# Mutations in a minibinder against an actinomycete helix-turn-helix protein

An arginine on a loop stood out in an otherwise helical site on the target, a helix-turn-helix DNA binding domain protein from Actinomycetes. The site also contained further arginines, a nonpolar patch of leucine and alanine, and an acidic edge. All structures and binding effects described here were predicted by computation, and none was measured.

Target sequence: MSEEFTTAVVERCRWARAHNQGHPLPSWSTAEQVAVALVLRDTDHLAAMGYTVEQAADRVCAETQLSAFGLTGWLNDTRAAVRDGEPG

Starting binder, 66 residues: DERKRLIKKAQIRLDQLQNNLIVLSYLVYKFKEKGGDPKIAKEAETRIKAAIDFVEKLAKFLKKIA

Folding the sequences together gives this model.
Amino acid sequence: MSEEFTTAVVERCRWARAHNQGHPLPSWSTAEQVAVALVLRDTDHLAAMGYTVEQAADRVCAETQLSAFGLTGWLNDTRAAVRDGEPG
Amino acid sequence: DERKRLIKKAQIRLDQLQNNLIVLSYLVYKFKEKGGDPKIAKEAETRIKAAIDFVEKLAKFLKKIA
């Protein structure tokens, strides 16, 4: 289910902030890079991958099986977990 | 102090508002994908982008006074 993906995204966001200046690694999966860039607001990384913010949101919904309305909660919770160091 | 705590709460609320605006932008994207009227979509995109820009300015202001 989507919990494993969300946990991975939170962990990778925290790692990227601590060790890679807030940028995803190119070695991560496309889904992980896109989701991490969306959460960390790395729009340049998204653009380099050919993703708009909206396309990144679409990919996260596909990975988590969330509706657009469920995405609001996901973004709020994920960004809060990354900001405060709390588990997602 | 209490002022810094209130500023932090406001920052959290602005962050959540930014997230809501991203989702609104995504809903317009889905509207277009489903064949929605492009004139309506363009107007919505323009208004949403203006709102995003405004919220970003408020967030920067709160960061400055924190």
């Amino acid at each position: 289910m989507s919990e494993e993906f969300t946990t991975a995204v939170v962990e990778r966001c925290r790692w990227a902030r601590a060790h890679n200046q807030g940028h995803p690694l190119p070695s991560w999966s496309t889904a992980e890079q896109v989701a991490v860039a969306l959460v960390l607001r790395d729009t340049d990384h998204l653009a380099a991958m050919g993703y708009t913010v909206e396309q990144a949101a679409d990919r996260v919904c596909a990975e988590t099986q969330l509706s657009a309305f469920g995405l609001t909660g996901w973004l709020n919770d994920t960004r809060a977990a990354v900001r405060d160091g709390e588990p997602g | 102090d209490e002022r810094k705590r209130l500023i932090k709460k406001a920052q959290i609320r602005l962050d959540q508002l930014q997230n809501n605006l991203i989702v609104l932008s995504y809903l317009v994207y889905k509207f277009k994908e489903k064949g929605g009227d492009p004139k309506i979509a363009k107007e919505a995109e323009t208004r949403i982008k203006a709102a995003i820009d405004f919220v970003e300015k408020l967030a920067k202001f709160l960061k400055k006074i924190a």

The binder met the target through its first helix. Binder D15 faced target R41 and R83, binder I22 and V23 lay against target L75 and L71, and binder S25, Y26, Y29 and K30 lined the edge around target E54 and D58. Each variant was made from, and compared with, the best design up to that point, called the baseline.

(1) L27G removed a binder side chain that rested against target A68. The variant was predicted to show much weaker binding than the baseline and was set aside. It could not be placed reliably on the target. Glycine probably cost both a nonpolar contact and some stability in the binding helix.

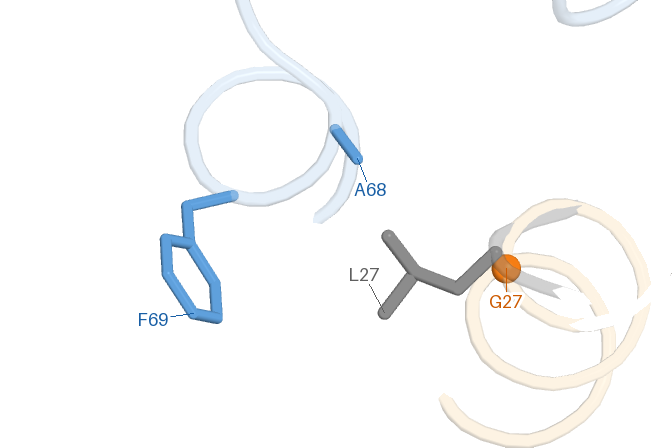
L27G is shown near target A68 and F69, with the old side chain in gray, the new residue in orange and target residues in blue. Only one of the repeated predictions is pictured each time, with dashes for its possible hydrogen bonds; the text goes by what most predictions agree on, which may be fewer bonds.

(2) S25H replaced a small binder residue that touched target E54 and hydrogen-bonded to it. The computed verdict was an impaired binder, and serine was kept. No dependable binding mode emerged. The rigid histidine ring may have been unable to reach the glutamate at the angle available to a short hydroxyl.

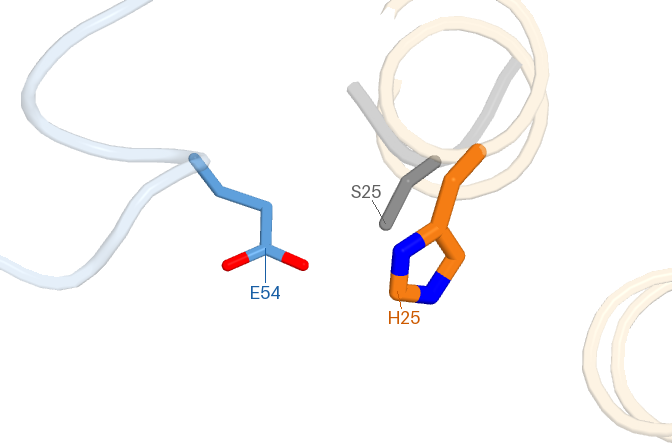
S25H is shown beside target E54.

(3) Q18Y+Y26T+L27F altered the first helix, where Q18 grazed target R41 and L27 met target A68. Binder Y26 lay across target A57, D58, C61, A68 and L71, with a hydrogen bond to D58. With these mutations installed, the binder was expected to prove far inferior, and the baseline stood. Its position on the target became uncertain. Threonine could hardly cover the surface that tyrosine had, although the three effects were not separated.

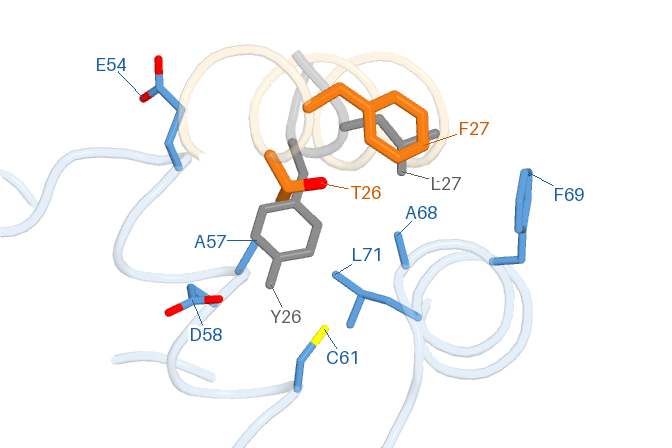
Y26T and L27F are shown among target residues including A57, D58, C61, A68 and L71.

(4) I52Q put a polar side chain in the binder's second helix, at a position with no steady target contact. In the prediction, it rendered the binder more potent at binding, and the variant became the baseline. Q52 did not engage the target either, so contacts did not explain the gain. An indirect effect on the binder's own fold was possible.

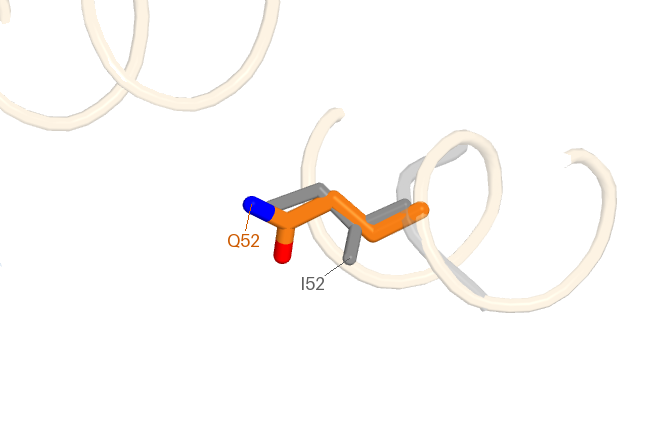
I52Q is shown with no target residue close enough to be drawn.

(5) K30Y exchanged the binder lysine that formed a salt bridge with target D58 for an uncharged aromatic residue. Modelled binding was much weaker than that of the baseline, and the mutation was dropped. No well-defined complex resulted. A flexible, positively charged side chain presumably suited this acidic edge better than a bulky ring.

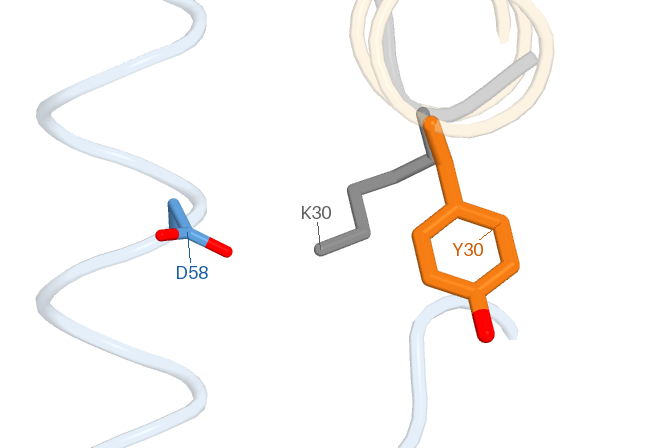
K30Y is shown next to target D58.

(6) D15Q+Q16S+K30N removed the charges that paired binder D15 with target R41 and R83, and binder K30 with target D58. It also shortened binder Q16, which leaned on target N76. The variant was judged an impaired binder in the model and was not kept. It docked differently, with Q15 against target F69, N30 hydrogen-bonded to target T43 and S16 lacking a steady partner. The lost salt bridges may have helped to set the original orientation.

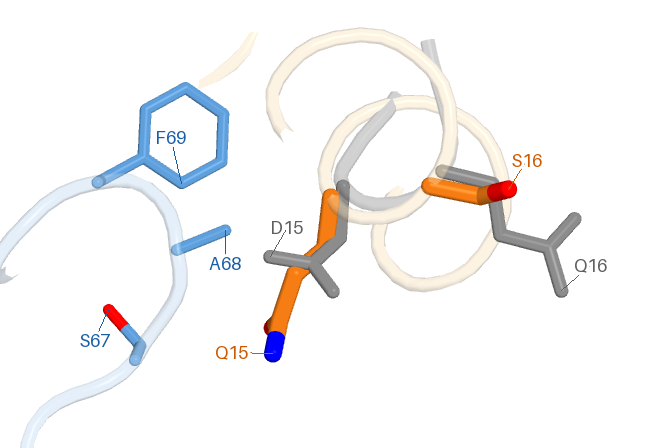
D15Q and Q16S are shown with target S67, A68 and F69, with the old binder laid onto the new pose.

(7) I22A trimmed a branched binder side chain that sat against target L75. With alanine installed, the binder was predicted to be far inferior, so isoleucine stayed. The model found no convincing placement for it. A methyl group was probably too small to fill the nonpolar middle of the interface.

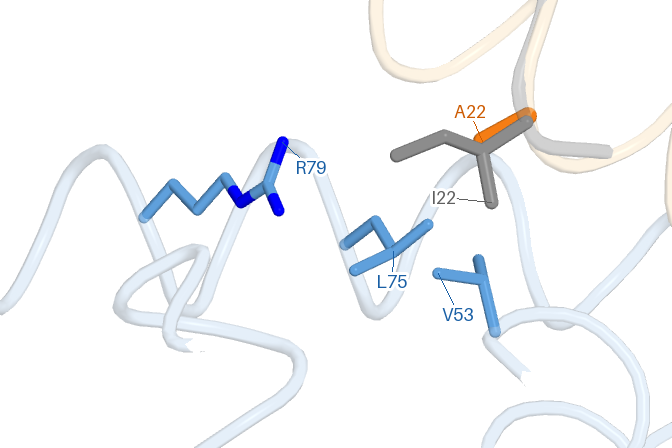
I22A is shown near target V53, L75 and R79, with the variant laid onto the earlier design's pose.

(8) N19W enlarged a binder residue that contacted target L75 and R79 and hydrogen-bonded to target N76 and R79. The mutation was computed to make binding much less potent and was rejected. The bound arrangement was left unresolved. Tryptophan likely crowded a closely fitted position while giving up the hydrogen bonds of the small amide.

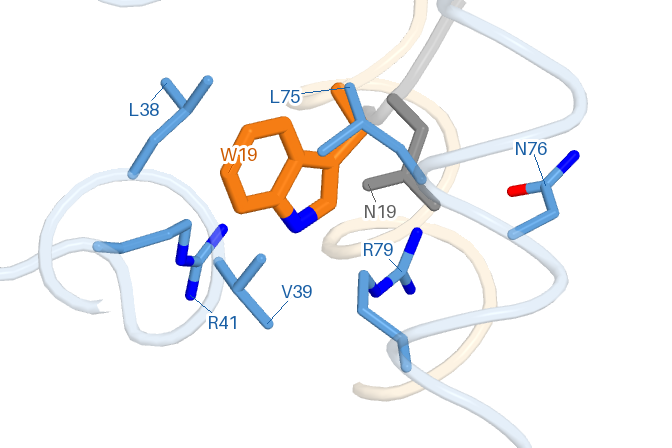
N19W is shown among target L38, V39, R41, L75, N76 and R79.

(9) I12W+Y26H changed binder I12, which only brushed target R83, and binder Y26, which spanned the target surface from A57 and D58 to A68 and L71. The variant was expected to bind far more weakly than the baseline, which was retained. No reliable contacts could be assigned. Histidine kept a ring but lacked the reach of tyrosine, a plausible cause, though the added tryptophan may also have interfered.

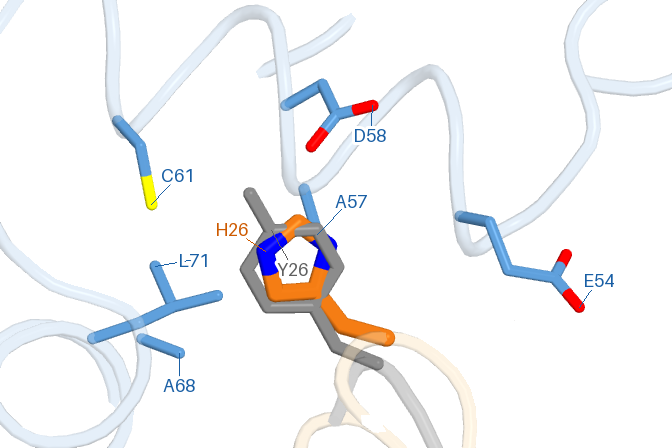
Y26H is shown with target E54, A57, D58, C61, A68 and L71.

(10) D15G+N19I+V23L affected successive turns of the binding helix. D15 had paired with target R41 and R83, N19 had hydrogen-bonded to target N76 and R79, and V23 had nestled among target A68, L71 and T72. The predicted verdict was a severely impaired binder, and none of the mutations was kept. The variant had no settled position on the target. Loss of the polar links could have accounted for this, but so could a poor fit of the larger leucine.

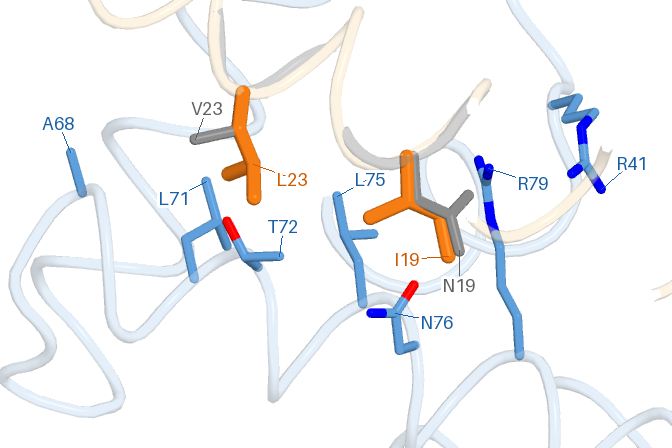
N19I and V23L are shown near target L71, T72, L75, N76 and R79, with the variant laid onto the earlier design's pose.

(11) N20L made a binder position nonpolar where asparagine had only skimmed target T72 and N76. With leucine installed, the binder proved superior in the model and became the baseline. L20 made only light contact with T72, and binder E33 no longer sat close to the like charge of target D58. Reduced repulsion or leucine's greater preference for helices may have contributed, since little new packing appeared.

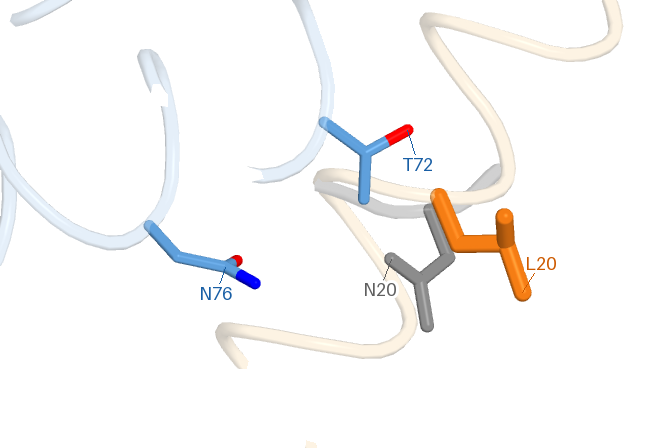
N20L is shown beside target T72 and N76.

(12) Q18Y+Y29A replaced binder Q18, by then hydrogen-bonded to target R41, and binder Y29, which covered target E54, Q55 and D58. The pair was predicted to render binding more potent, and both mutations were carried forward. Y18 lay against R41, and A29 touched only E54. Binder D15 gained a backbone hydrogen bond with R41 and a salt bridge and packing with target R79, while binder N19 lost R79 and binder I22 lost target L75. The helix seemed to have settled more favorably against the arginines, but neither mutation could be credited alone.

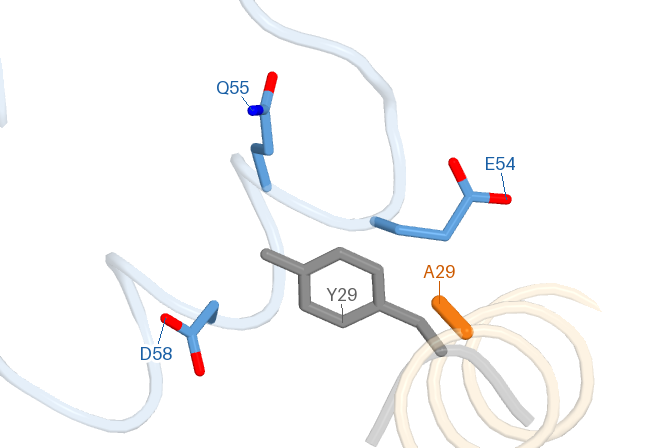
Y29A is shown with target E54, Q55 and D58.

(13) Q16S, this time alone, shortened the binder side chain that rested on target N76. The variant showed much weaker computed binding than the baseline, and glutamine was retained. S16 scarcely reached N76. The length of glutamine probably mattered for this contact, and serine's lower preference for helices may have added to the loss.

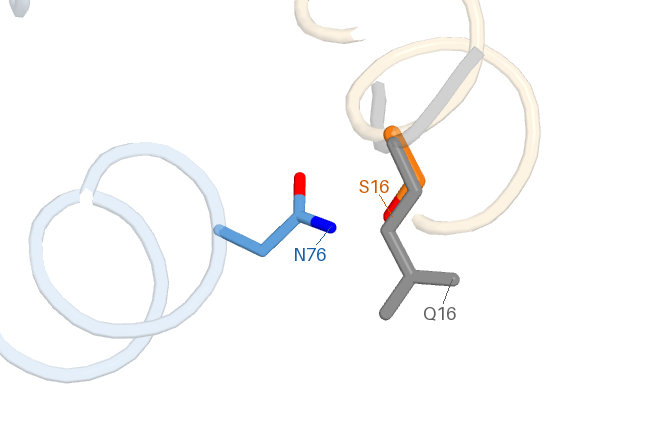
Q16S is shown next to target N76.

(14) D15W+N19Y+S25K enlarged three binder residues. D15 had formed salt bridges with target R41, R79 and R83, N19 had hydrogen-bonded to target R41 and N76, and S25 had hydrogen-bonded to target E54. The modelled verdict was a greatly impaired binder, leaving the baseline unchanged. No trustworthy complex was obtained. Large rings likely disrupted the polar network around the arginines, while the part played by the lysine remained unknown.

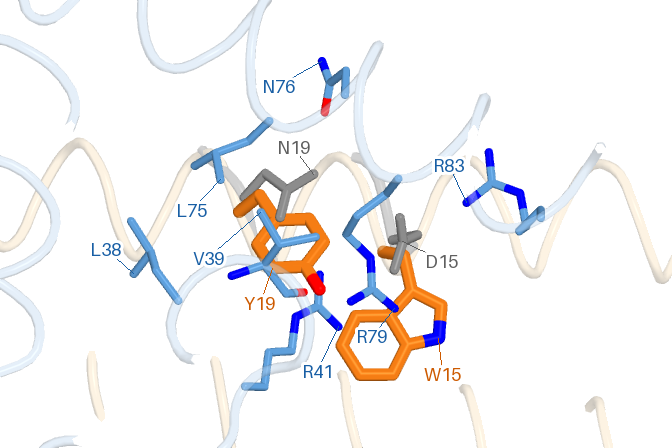
N19Y and D15W are shown near target R41, L75, N76, R79 and R83, with the variant laid onto the earlier design's pose.

(15) D1S+Y18Q+L20Q changed the binder's first residue, which had no steady target contact, along with Y18, which lay on target R41, and L20, which by then rested on target T72. With these installed, the binder was expected to prove superior, and it became the baseline. The restored Q18 both touched R41 and hydrogen-bonded to it, and Q20 kept the T72 contact. Binder V23 lost target A68, and binder K30 lost its salt bridge with target D58. The regained hydrogen bond may have helped, although no variant isolated it.

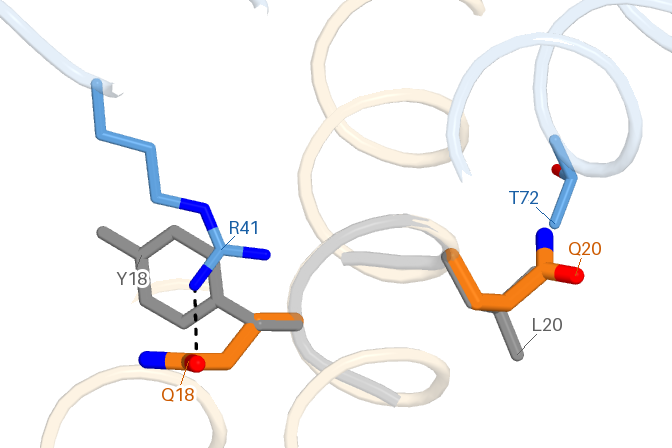
Y18Q and L20Q are shown with target R41 and T72.

(16) S25R placed a long, positively charged side chain where the binder's serine hydrogen-bonded to target E54. The mutation left predicted binding about as potent as that of the baseline and was not adopted. R25 formed a salt bridge with E54 and contacted both it and target V53, while binder Y26 lost its contact with E54. These changes may have offset one another. The tolerance of arginine suggested that size alone had not caused the loss with histidine.

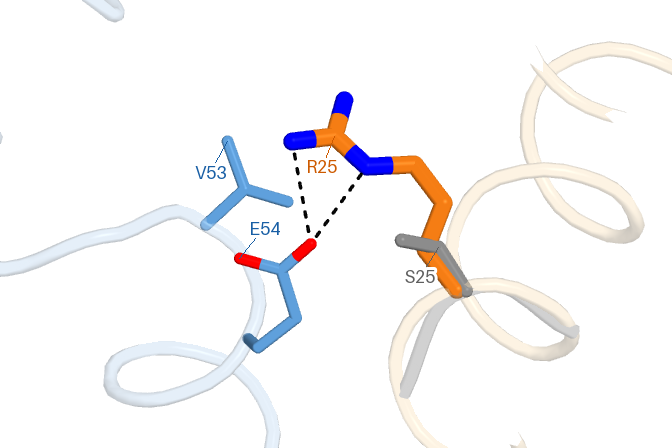
S25R is shown beside target V53 and E54.

(17) K30H replaced a binder lysine that now made only marginal contact with target D58. The variant was predicted to bind much more weakly than the baseline, so lysine stayed. It could not be docked with any certainty, an effect that so slight a contact did not explain. As with K30Y, a mostly uncharged ring may have fitted poorly or removed a longer-range attraction to the acidic edge.

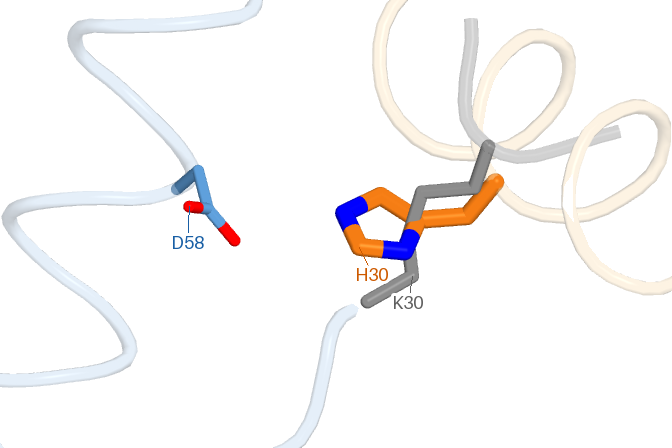
K30H is shown next to target D58.

(18) I12Q+Y26K changed binder I12, at the fringe of target R83, and binder Y26, which covered target E54, A57, D58, C61 and A68 and hydrogen-bonded to D58. The computed verdict was a severely impaired binder, and the pair was discarded. No clear binding mode remained. Despite the nearby acids, a positive charge apparently could not replace the broad tyrosine ring, though a contribution from I12Q was not excluded.

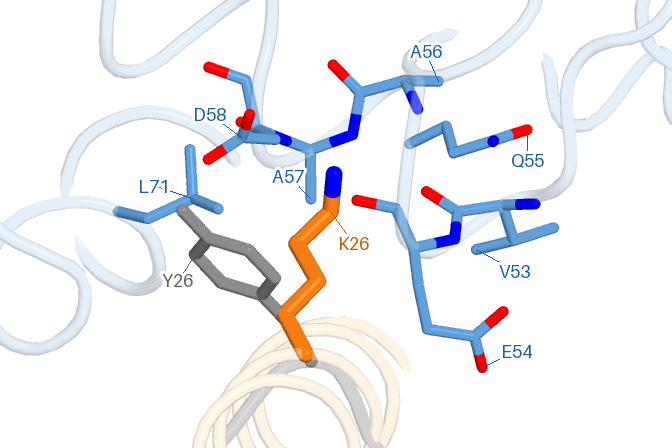
Y26K is shown near target residues including E54, A57, D58 and L71, with the variant laid onto the earlier design's pose.

(19) N19M+I22V altered binder N19, which hydrogen-bonded to target R41 and N76 and touched target L75, and binder I22, which now sat against target V53. With both installed, the binder was modelled as far inferior, and the baseline was kept. Its placement was again unreliable. Methionine could not reproduce the amide's hydrogen bonds and valine offered less nonpolar bulk, so either or both may have been responsible.

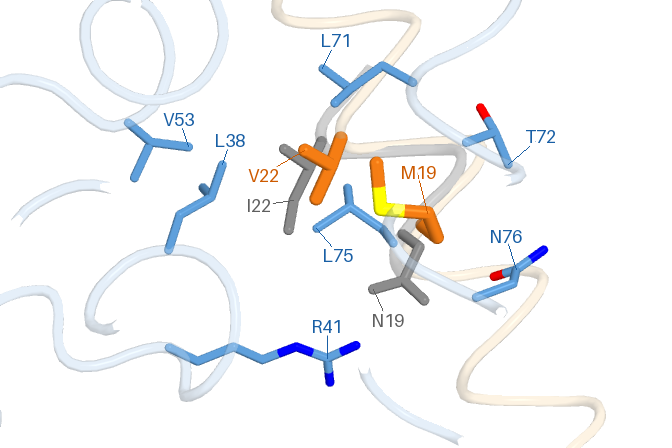
N19M and I22V are shown near target R41, V53, L75 and N76, with the variant laid onto the earlier design's pose.

The best design overall was variant 15, which differed from the start by D1S+N20Q+Y29A+I52Q. Its predicted binding was far better than that of the starting binder, and its interface was modelled with confidence.

Final sequence: SERKRLIKKAQIRLDQLQNQLIVLSYLVAKFKEKGGDPKIAKEAETRIKAAQDFVEKLAKFLKKIA

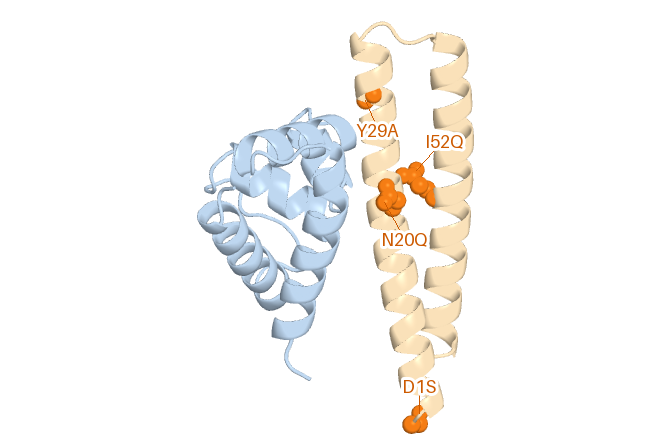
The whole final complex is shown with the target in pale blue, the binder in pale orange and the side chains that differ from the start as orange spheres.

The predictions favored a helix that matched each part of the site in turn. Toward target R41, N76, R79 and R83, they favored an acid at binder position 15 and amides at 16, 18 and 19. In the middle, they favored aliphatic side chains at binder positions 22, 23 and 27, against target V53, L71, T72 and A68. Toward target E54 and D58, they favored tyrosine at binder position 26, lysine at 30 and either serine or arginine at 25. Support for binder D15, Q18, V23 and Y26 came only from their contacts and from combined mutations.

There was more latitude elsewhere in the binder, where leucine or glutamine at 20, alanine at 29 and glutamine at 52 all appeared in designs predicted to bind better. The changes to avoid, on the same evidence, were shortening Q16, I22 or L27, placing a ring at 19, 25 or 30, and combinations that removed the charge of D15, the amide of N19 or the phenol of Y26.